The target is the L-amino acid ligase C-terminal domain-containing protein from Pseudomonadota, and the binder is a 63-residue minibinder. The structures are modelled, and every effect reported below rests on how a structure prediction model rates the interface, not on any measurement.

Target sequence: MSITLEELILRHALNEPVALSASREGAGVMMIPIPRRGIYRGVRNLGSALEVPGITGIRITAQAGQIIAPPPDGASYLGFIFSLCANPAEAEMALRLAHTRLLFDIQPEYKVQESISEH

Starting binder sequence: QIFFESLSGDGSLNLKEMHLSPKELEKIIEEFKELKKEEPEFAKILERFLKALEQKLKQIKSQ

This is the structural model for those sequences.
Amino acid sequence: MSITLEELILRHALNEPVALSASREGAGVMMIPIPRRGIYRGVRNLGSALEVPGITGIRITAQAGQIIAPPPDGASYLGFIFSLCANPAEAEMALRLAHTRLLFDIQPEYKVQESISEH
Amino acid sequence: QIFFESLSGDGSLNLKEMHLSPKELEKIIEEFKELKKEEPEFAKILERFLKALEQKLKQIKSQ
């Protein structure tokens, strides 16, 4: 909505680009941690995560059906989140917020319900 | 739980909460190079990170 009329008028009237991000000094990347062992099935809420101000992209590198595990047993990450903000602190906050919005579908490799003796 | 931040001016990279082995760093660099080819819209930000990561790798290997 705001980019059609108000933003175009402001850019035209001032004859300058909307380049607020061009002066920004914080860029970030997060390697998305693997939260638990299992079979990766997918991710939800990607759109909501991308709407976080400062997020420039999200790339999930895990493949559906891939068996994943946290270190030390497996790979280090599921993908990347990128940000570009006015300063490093904002870049970090954007990454953390976007990360909290992502919901990963990870199914157990085996049934967990039978070893009752662990507690 | 690993963050990279590129500060203004010289484009230096601060590796927060990360202790990367040379092997892990090489893997990330390879993945960013592939992503840059696949996603032109990420090219600028990836070039900044690639430059910083390759510099970091060179520093680690000279130790």

In the starting model, the first strand of the binder runs beside the target strand A27-M31. Binder residues F4 and S6 form backbone-to-backbone H-bonds with target residues V29 and A27. The side chains of F3, F4, E5 and L7 reach toward M31 or toward the target helix that carries P88, E92 and L95. K16 forms a salt bridge with E92, and E17 forms one with R96. Helix 1 of the binder covers a second patch: I28 packs against M31 and Y77, E31 H-bonds to Y77, F32 sits on F80 and F82, L35 lies between R59 and F82, and E38 pairs with R59. Helix 2 adds F42, I45, L46 and F49, which lie mostly along G57, F82 and the strand at A27-V29. The site is therefore a nonpolar surface edged with charge: E92, R96 and R59.

Each variant below is compared with the parent sequence, meaning the best design up to that point.

Variant 1: E5Q, E31D, L35I

E5 on strand 1 packs against P88 and lies close to E92, which has the same charge. On helix 1, E31 H-bonds to Y77, and L35 packs against R59 and F82. The variant with all three substitutions ranks higher than the starting design and becomes the parent sequence. Q5 now packs against V29, D31 keeps its H-bond to Y77 and also reaches F80, and I35 touches F80 as well as R59 and F82. Removing a negative charge from beside E92 probably helps, but the three substitutions are not separated.

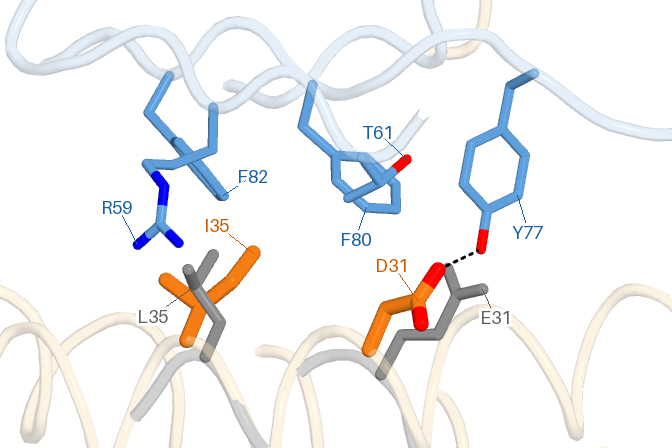
Close-up of L35I and E31D near target residues R59, Y77, F80 and F82, with the old side chains in gray, the new ones in orange and the target in blue. The close-ups each come from a single predicted structure, whose polar contacts are dashed; the discussion ignores those that don't recur across predictions.

Variant 2: F3Q, E24A

F3 on strand 1 packs against V29 and M31 of the target. E24, near the start of helix 1, has no lasting contact. Together the two substitutions leave the predicted ranking essentially level, and the parent sequence stays in place. Q3 still packs against M31 but no longer against V29, while A24 is as free of contacts as E24 was. Side chain 3 is probably not deeply buried, since a polar replacement is tolerated here.

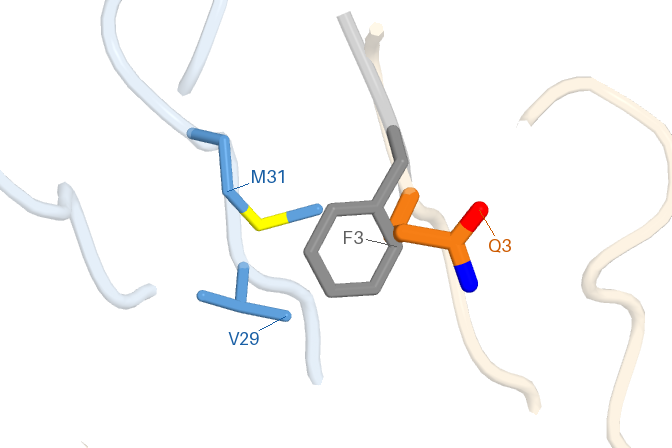
Close-up of F3Q beside target residues V29 and M31.

Variant 3: F4R, F32P

In the parent sequence, F4 packs against G28, P88, A91, E92 and L95, so it lies against the target helix. F32, in the middle of helix 1, packs against V29, F80 and F82. With both replaced, predicted binding is far weaker, and the parent sequence is kept. The model no longer places the binder reliably, so no new contacts can be read from it. Proline fits poorly inside a helix, which may be part of the cause, but the effect of F4R cannot be told apart from it.

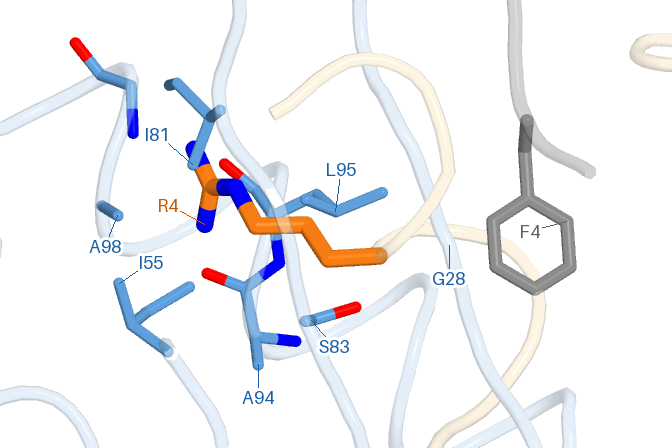
Close-up of F4R, with the variant laid onto the earlier pose, near target residues G28, L95 and H99.

Variant 4: Q5L, S8Q, E17Q, F42L

Q5 packs against V29, and S8 only grazes E25. E17 forms a salt bridge with R96, and F42 on helix 2 packs against T56 and G57. The variant outperforms the parent sequence in silico and replaces it. L5 keeps its packing on V29 and now has a backbone H-bond with it, and L42 reaches F82 while holding T56. Q8 lightly touches P88, and Q17 has no lasting contact, so the ranking rises even though a salt bridge is lost. A plausible reason is that leucine suits nonpolar V29 better than an amide does, though four substitutions share the result.

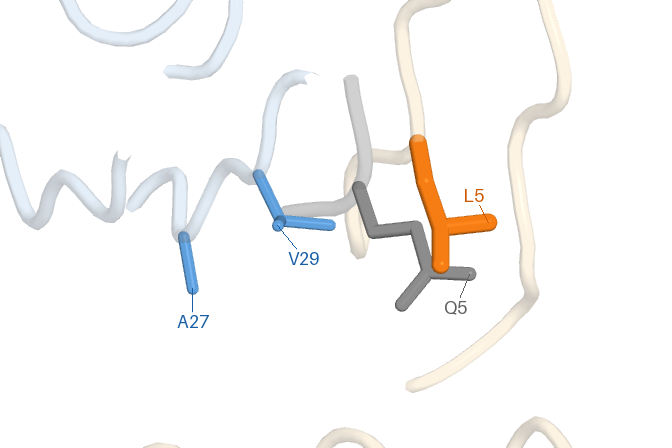
Close-up of Q5L near target residues A27 and V29.

Variant 5: E24L, D31Y, I45N

E24 brushes S76. D31 H-bonds to Y77 and packs against it and F80, while I45 on helix 2 packs against A27. The variant ranks far lower, and the parent sequence is unchanged. L24 does gain packing on M31 and F80, but Y31 gives up Y77 for R59 and F82, and N45 has only a slight contact with R24. I28 also loses Y77. The larger tyrosine probably cannot sit where the small aspartate did, although E24L and I45N may contribute.

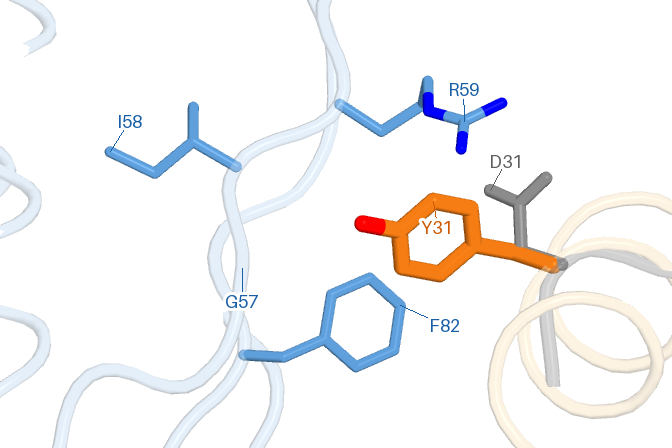
Close-up of D31Y near target residues G57, R59 and F82, with the old binder laid onto the new pose.

Variant 6: Q1L, L7Y, G9E, E38L

Q1 lightly touches P33. L7 has a backbone H-bond with A27, G9 lies near S23 and E25, and E38 on helix 1 forms a salt bridge with R59. With these four substitutions, predicted binding is weaker than for the parent sequence, which is retained. L1 adds a light touch on M31, Y7 loses the backbone H-bond and only skims E25 and P88, and neither E9 nor L38 has a lasting contact. F4 also loses M30 and R96. Leucine cannot pair with the charge on R59, a likely cost, but the other changes are mixed in with it.

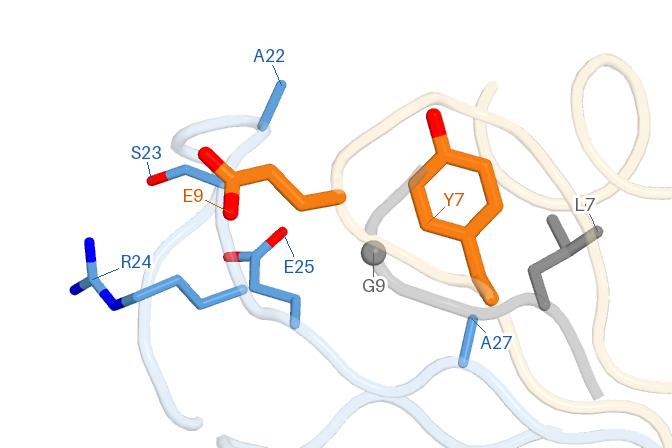
Close-up of L7Y and G9E near target residues S23, E25 and A27.

Variant 7: F4L, E38D, R48M, F49Y

F4 packs against M30, E92, L95 and R96. E38 pairs with R59, R48 on helix 2 pairs with E25, and F49 packs against A27, G28 and V29. Taken together, the substitutions make almost no difference to the predicted ranking, so the parent sequence carries on. The binder shifts on the target: the backbone H-bonds of L5 and L7 are lost, while Q1 and F3 gain backbone H-bonds with M31 and V29. L4 now packs only against E92, D38 keeps the salt bridge, and M48 loses its own. Y49 keeps the packing of F49 and H-bonds through its side chain to the target backbone at A27-V29. Gains and losses may simply offset one another.

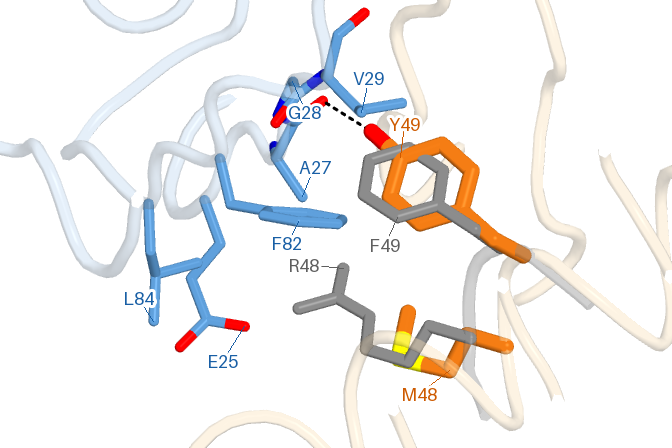
Close-up of F49Y and R48M near target residues E25, A27, G28 and V29.

Variant 8: L5F, E24Q

L5 has a backbone H-bond with V29 and packs against it. E24 brushes S76. This pair performs about as well in silico as the parent sequence, which is not replaced. F5 keeps both contacts with V29 and adds packing on M31, and Q24 touches S76 just as lightly as E24 did. K16 now lies close to R96, which carries the same charge. Both leucine and phenylalanine are nonpolar, which may be why this position accepts either.

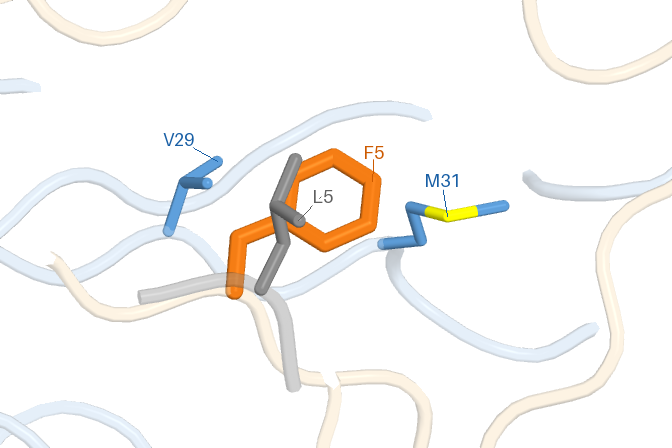
Close-up of L5F, paired with E24Q, near target residues V29 and M31.

Variant 9: I2G, L5F, M18A

I2 packs against M30 and H99 of the target, and M18 packs against M31. L5 is again the residue on V29. Predicted binding is much the same as before, and the parent sequence remains. G2 makes only light contact with M31 and P33, A18 makes none that lasts, and F5 holds V29 while reaching M31. The packing that F5 gains may make up for the two trimmed side chains, but the variant does not isolate this.

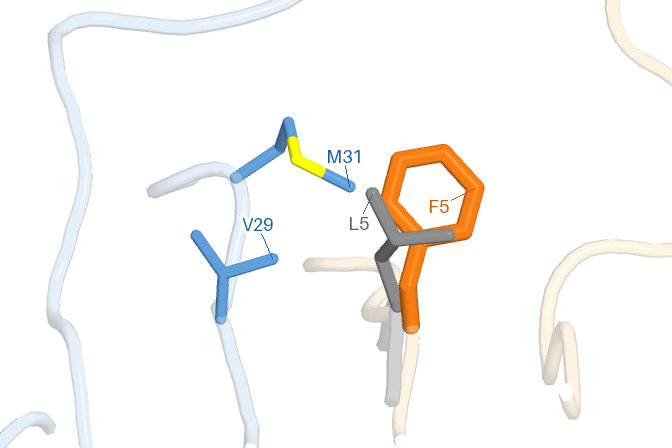
Close-up of L5F, combined with I2G and M18A, near target residues V29 and M31.

Variant 10: Q1W, L7Y, I35D, L42V

Q1 grazes P33, and L7 holds its backbone H-bond with A27. I35 packs against R59 and F80, and L42 packs against T56 and F82. The variant underperforms the parent sequence by a wide margin in silico and is not carried forward. The binder has no dependable placement, so there are no contacts to compare. A charged aspartate facing aromatic F80 is a likely problem even with R59 nearby, but three other substitutions accompany it.

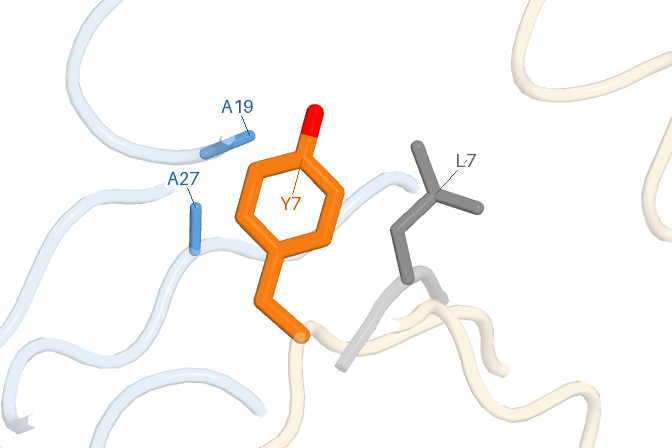
Close-up of L7Y near target residues A19 and A27.

Variant 11: F4V, I35R

F4 packs against M30, E92, L95 and R96, and I35 packs against R59 and F80. Changing both makes the design rank far lower, and the parent sequence holds. V4 keeps only E92. R35 packs against R59 and F82 but brings a positive charge close to that of R59. Elsewhere, I28 loses F80 and F32 loses F82, while G9 gains a backbone H-bond with E25. Repulsion between R35 and R59 is one probable cause, and the shorter reach of V4 may be another.

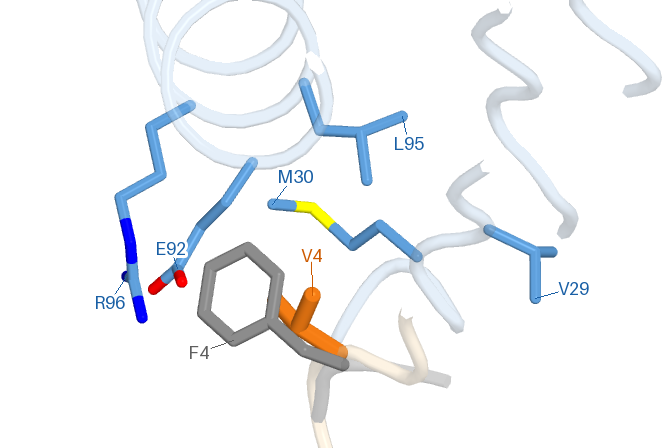
Close-up of F4V near target residues M30, E92, L95 and R96.

Variant 12: F4L, I45M

F4 has the same four partners as before: M30, E92, L95 and R96. I45 on helix 2 packs against A27. This variant ranks higher than the parent sequence and takes its place. L4 keeps M30, E92 and L95 and gives up only R96, while M45 leaves A27 and packs against T56 and F82. The long, flexible methionine probably reaches F82 more easily than isoleucine does. The contribution of each substitution remains unknown.

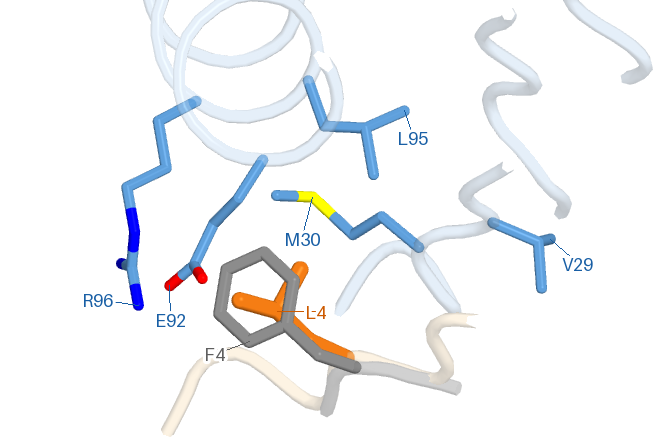
Close-up of F4L near target residues M30, E92, L95 and R96.

Variant 13: L4R, L5V, M18P, R48Q

L4 packs against M30, E92 and L95, and L5 packs against V29 and has a backbone H-bond with it. M18 barely meets M31, and R48 forms a salt bridge with E25. Predicted binding is weaker with these four substitutions, and the parent sequence stays. R4 forms a salt bridge with E92 but lies close to R96, which has the same charge, and it loses M30 and L95. V5 keeps both contacts with V29, P18 has no lasting contact, and Q48 cannot replace the salt bridge. The salt bridge of E38 with R59 is also lost. At position 4, one new ion pair probably does not repay the lost nonpolar packing.

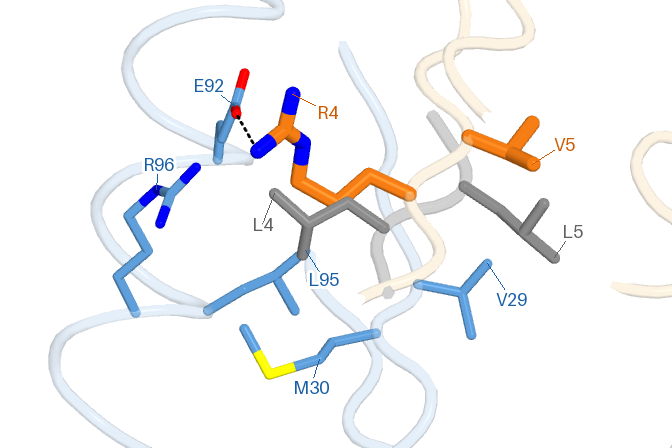
Close-up of L4R and L5V near target residues V29, E92, L95 and R96.

Variant 14: Q1S, Q8K

Both old residues are marginal: Q1 lightly touches P33, and Q8 lightly touches P88. Even so, the variant ranks lower than the parent sequence, which is kept. S1 still grazes P33, and K8 now grazes E25, which carries the opposite charge. The contacts do not explain the drop.

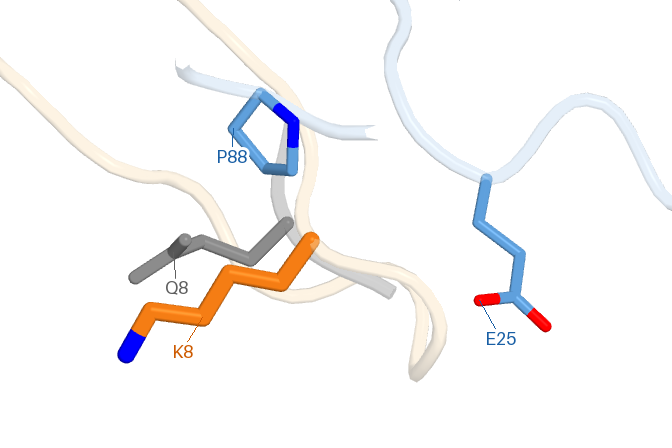
Close-up of Q8K near target residues E25 and P88.

Variant 15: G9A, K16T, K27E, F32D

G9 has no lasting contact, and K27 only brushes Y77. K16 packs against E92 and forms a salt bridge with it, while F32 packs against V29, F80 and F82. With all four changed, predicted binding is far weaker, and the parent sequence is retained. The binder is no longer placed with any certainty, so its new contacts are unknown. A charged side chain among V29, F80 and F82 is probably costly, though the loss of K16 could matter too.

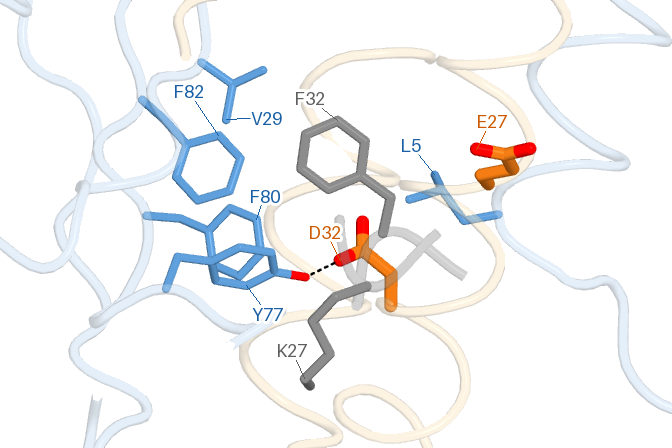
Close-up of F32D and K27E near target residues V29, Y77, F80 and F82.

Variant 16: L5S, E24K, I35M, L42P

L5 packs against V29 and has a backbone H-bond with it, and E24 now H-bonds to S76. I35 packs against R59, F80 and F82, and L42 packs against T56 and F82. In silico the variant falls far behind the parent sequence, which is not replaced. S5 keeps the backbone H-bond but not the packing, and K24 and P42 have no lasting contacts. M35 touches the same three residues as I35, and I2 loses H99. Proline inside helix 2 is a likely source of trouble, but L5S and E24K also cost contacts.

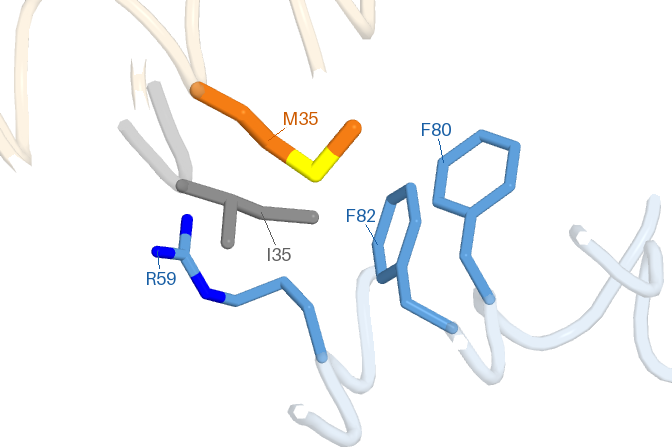
Close-up of I35M near target residues R59, F80 and F82.

Variant 17: I2L, E24N, I35Q, E39A

I2 packs against M30 and H99, E24 H-bonds to S76, I35 packs against R59, F80 and F82, and E39 barely meets R59. The four substitutions together rank lower, so the parent sequence continues. L2 trades H99 for P33, and N24 and A39 have no lasting contacts. Q35 gains an H-bond to R59 but loses F82, and F32 loses F82 as well. A polar side chain at position 35 is probably a poor match for the aromatic pair F80 and F82.

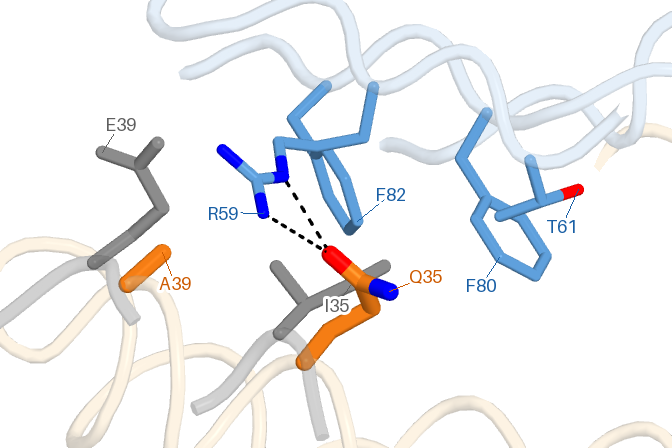
Close-up of I35Q and E39A near target residues R59, F80 and F82.

Variant 18: L5F, I28V

L5 again packs against V29 and shares a backbone H-bond with it. I28 on helix 1 packs against M31, Y77 and F80. Predicted binding is weaker for this pair, and the parent sequence is unchanged. V28 keeps all three contacts, but the binder shifts: F5 now pairs and packs with A27 instead of V29, F3 loses its backbone H-bond with M31, and L4 loses M30. The shifted strand probably accounts for the drop, though which substitution causes the shift is unclear.

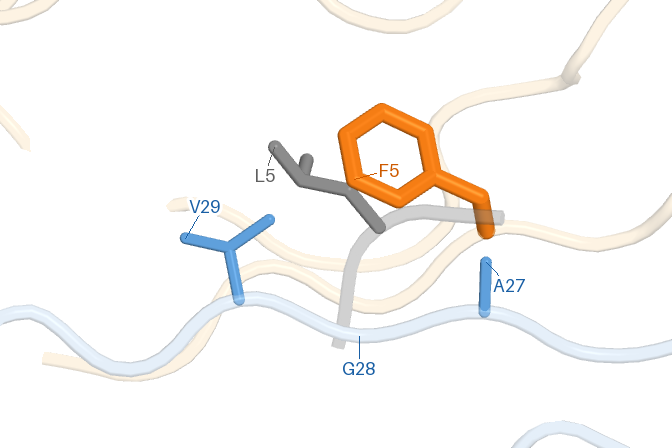
Close-up of L5F near target residues A27, G28 and V29, with the old binder laid onto the new pose.

The best design overall is the one from variant 12. It carries F4L, E5L, S8Q, E17Q, E31D, L35I, F42L and I45M, and it ranks far higher than the starting design.

Best binder sequence: QIFLLSLQGDGSLNLKQMHLSPKELEKIIEDFKEIKKEEPELAKMLERFLKALEQKLKQIKSQ

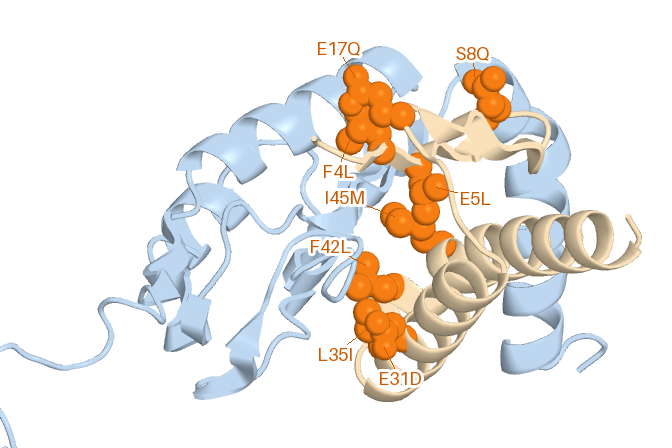
The whole complex of the best design, with the target in pale blue, the binder in pale orange and the side chains that differ from the start shown as orange spheres.

What this target wants from a binder

The predictions favor a nonpolar first strand along the target's A27-M31 strand. F3, L5 and L7 form backbone H-bonds with M31, V29 and A27. Position 4 favors leucine, which packs against M30, E92 and L95; arginine appears there only in variants that rank lower. Position 5 does best with a nonpolar side chain. Leucine serves well, and phenylalanine is level with it in two variants but part of a weaker one in a third. L7 is best left alone, since both variants with tyrosine there lose ground.

Helix 1 should present a nonpolar face to F80 and F82. F32 and I35 supply it, and the variants that put proline or aspartate at 32, or aspartate, arginine or glutamine at 35, all rank lower. Next to that face, a small acid at position 31 suits Y77, and an acid at 38 suits R59. On helix 2, L42 and M45 cover T56 and F82, while F49 covers A27, G28 and V29 and appears to tolerate tyrosine.

Charge matters most at the edges. K16 pairs with E92 and is worth keeping, whereas an acid near E92 or a base near R59 is better avoided. Not every salt bridge seems essential: the ranking rises in the variant that loses E17's link to R96, and it holds level in one that loses R48's link to E25. Proline within either helix is also best avoided.

Nearly all of these lessons come from substitutions made together, so they are leanings rather than rules, and each would be clearer if tested alone.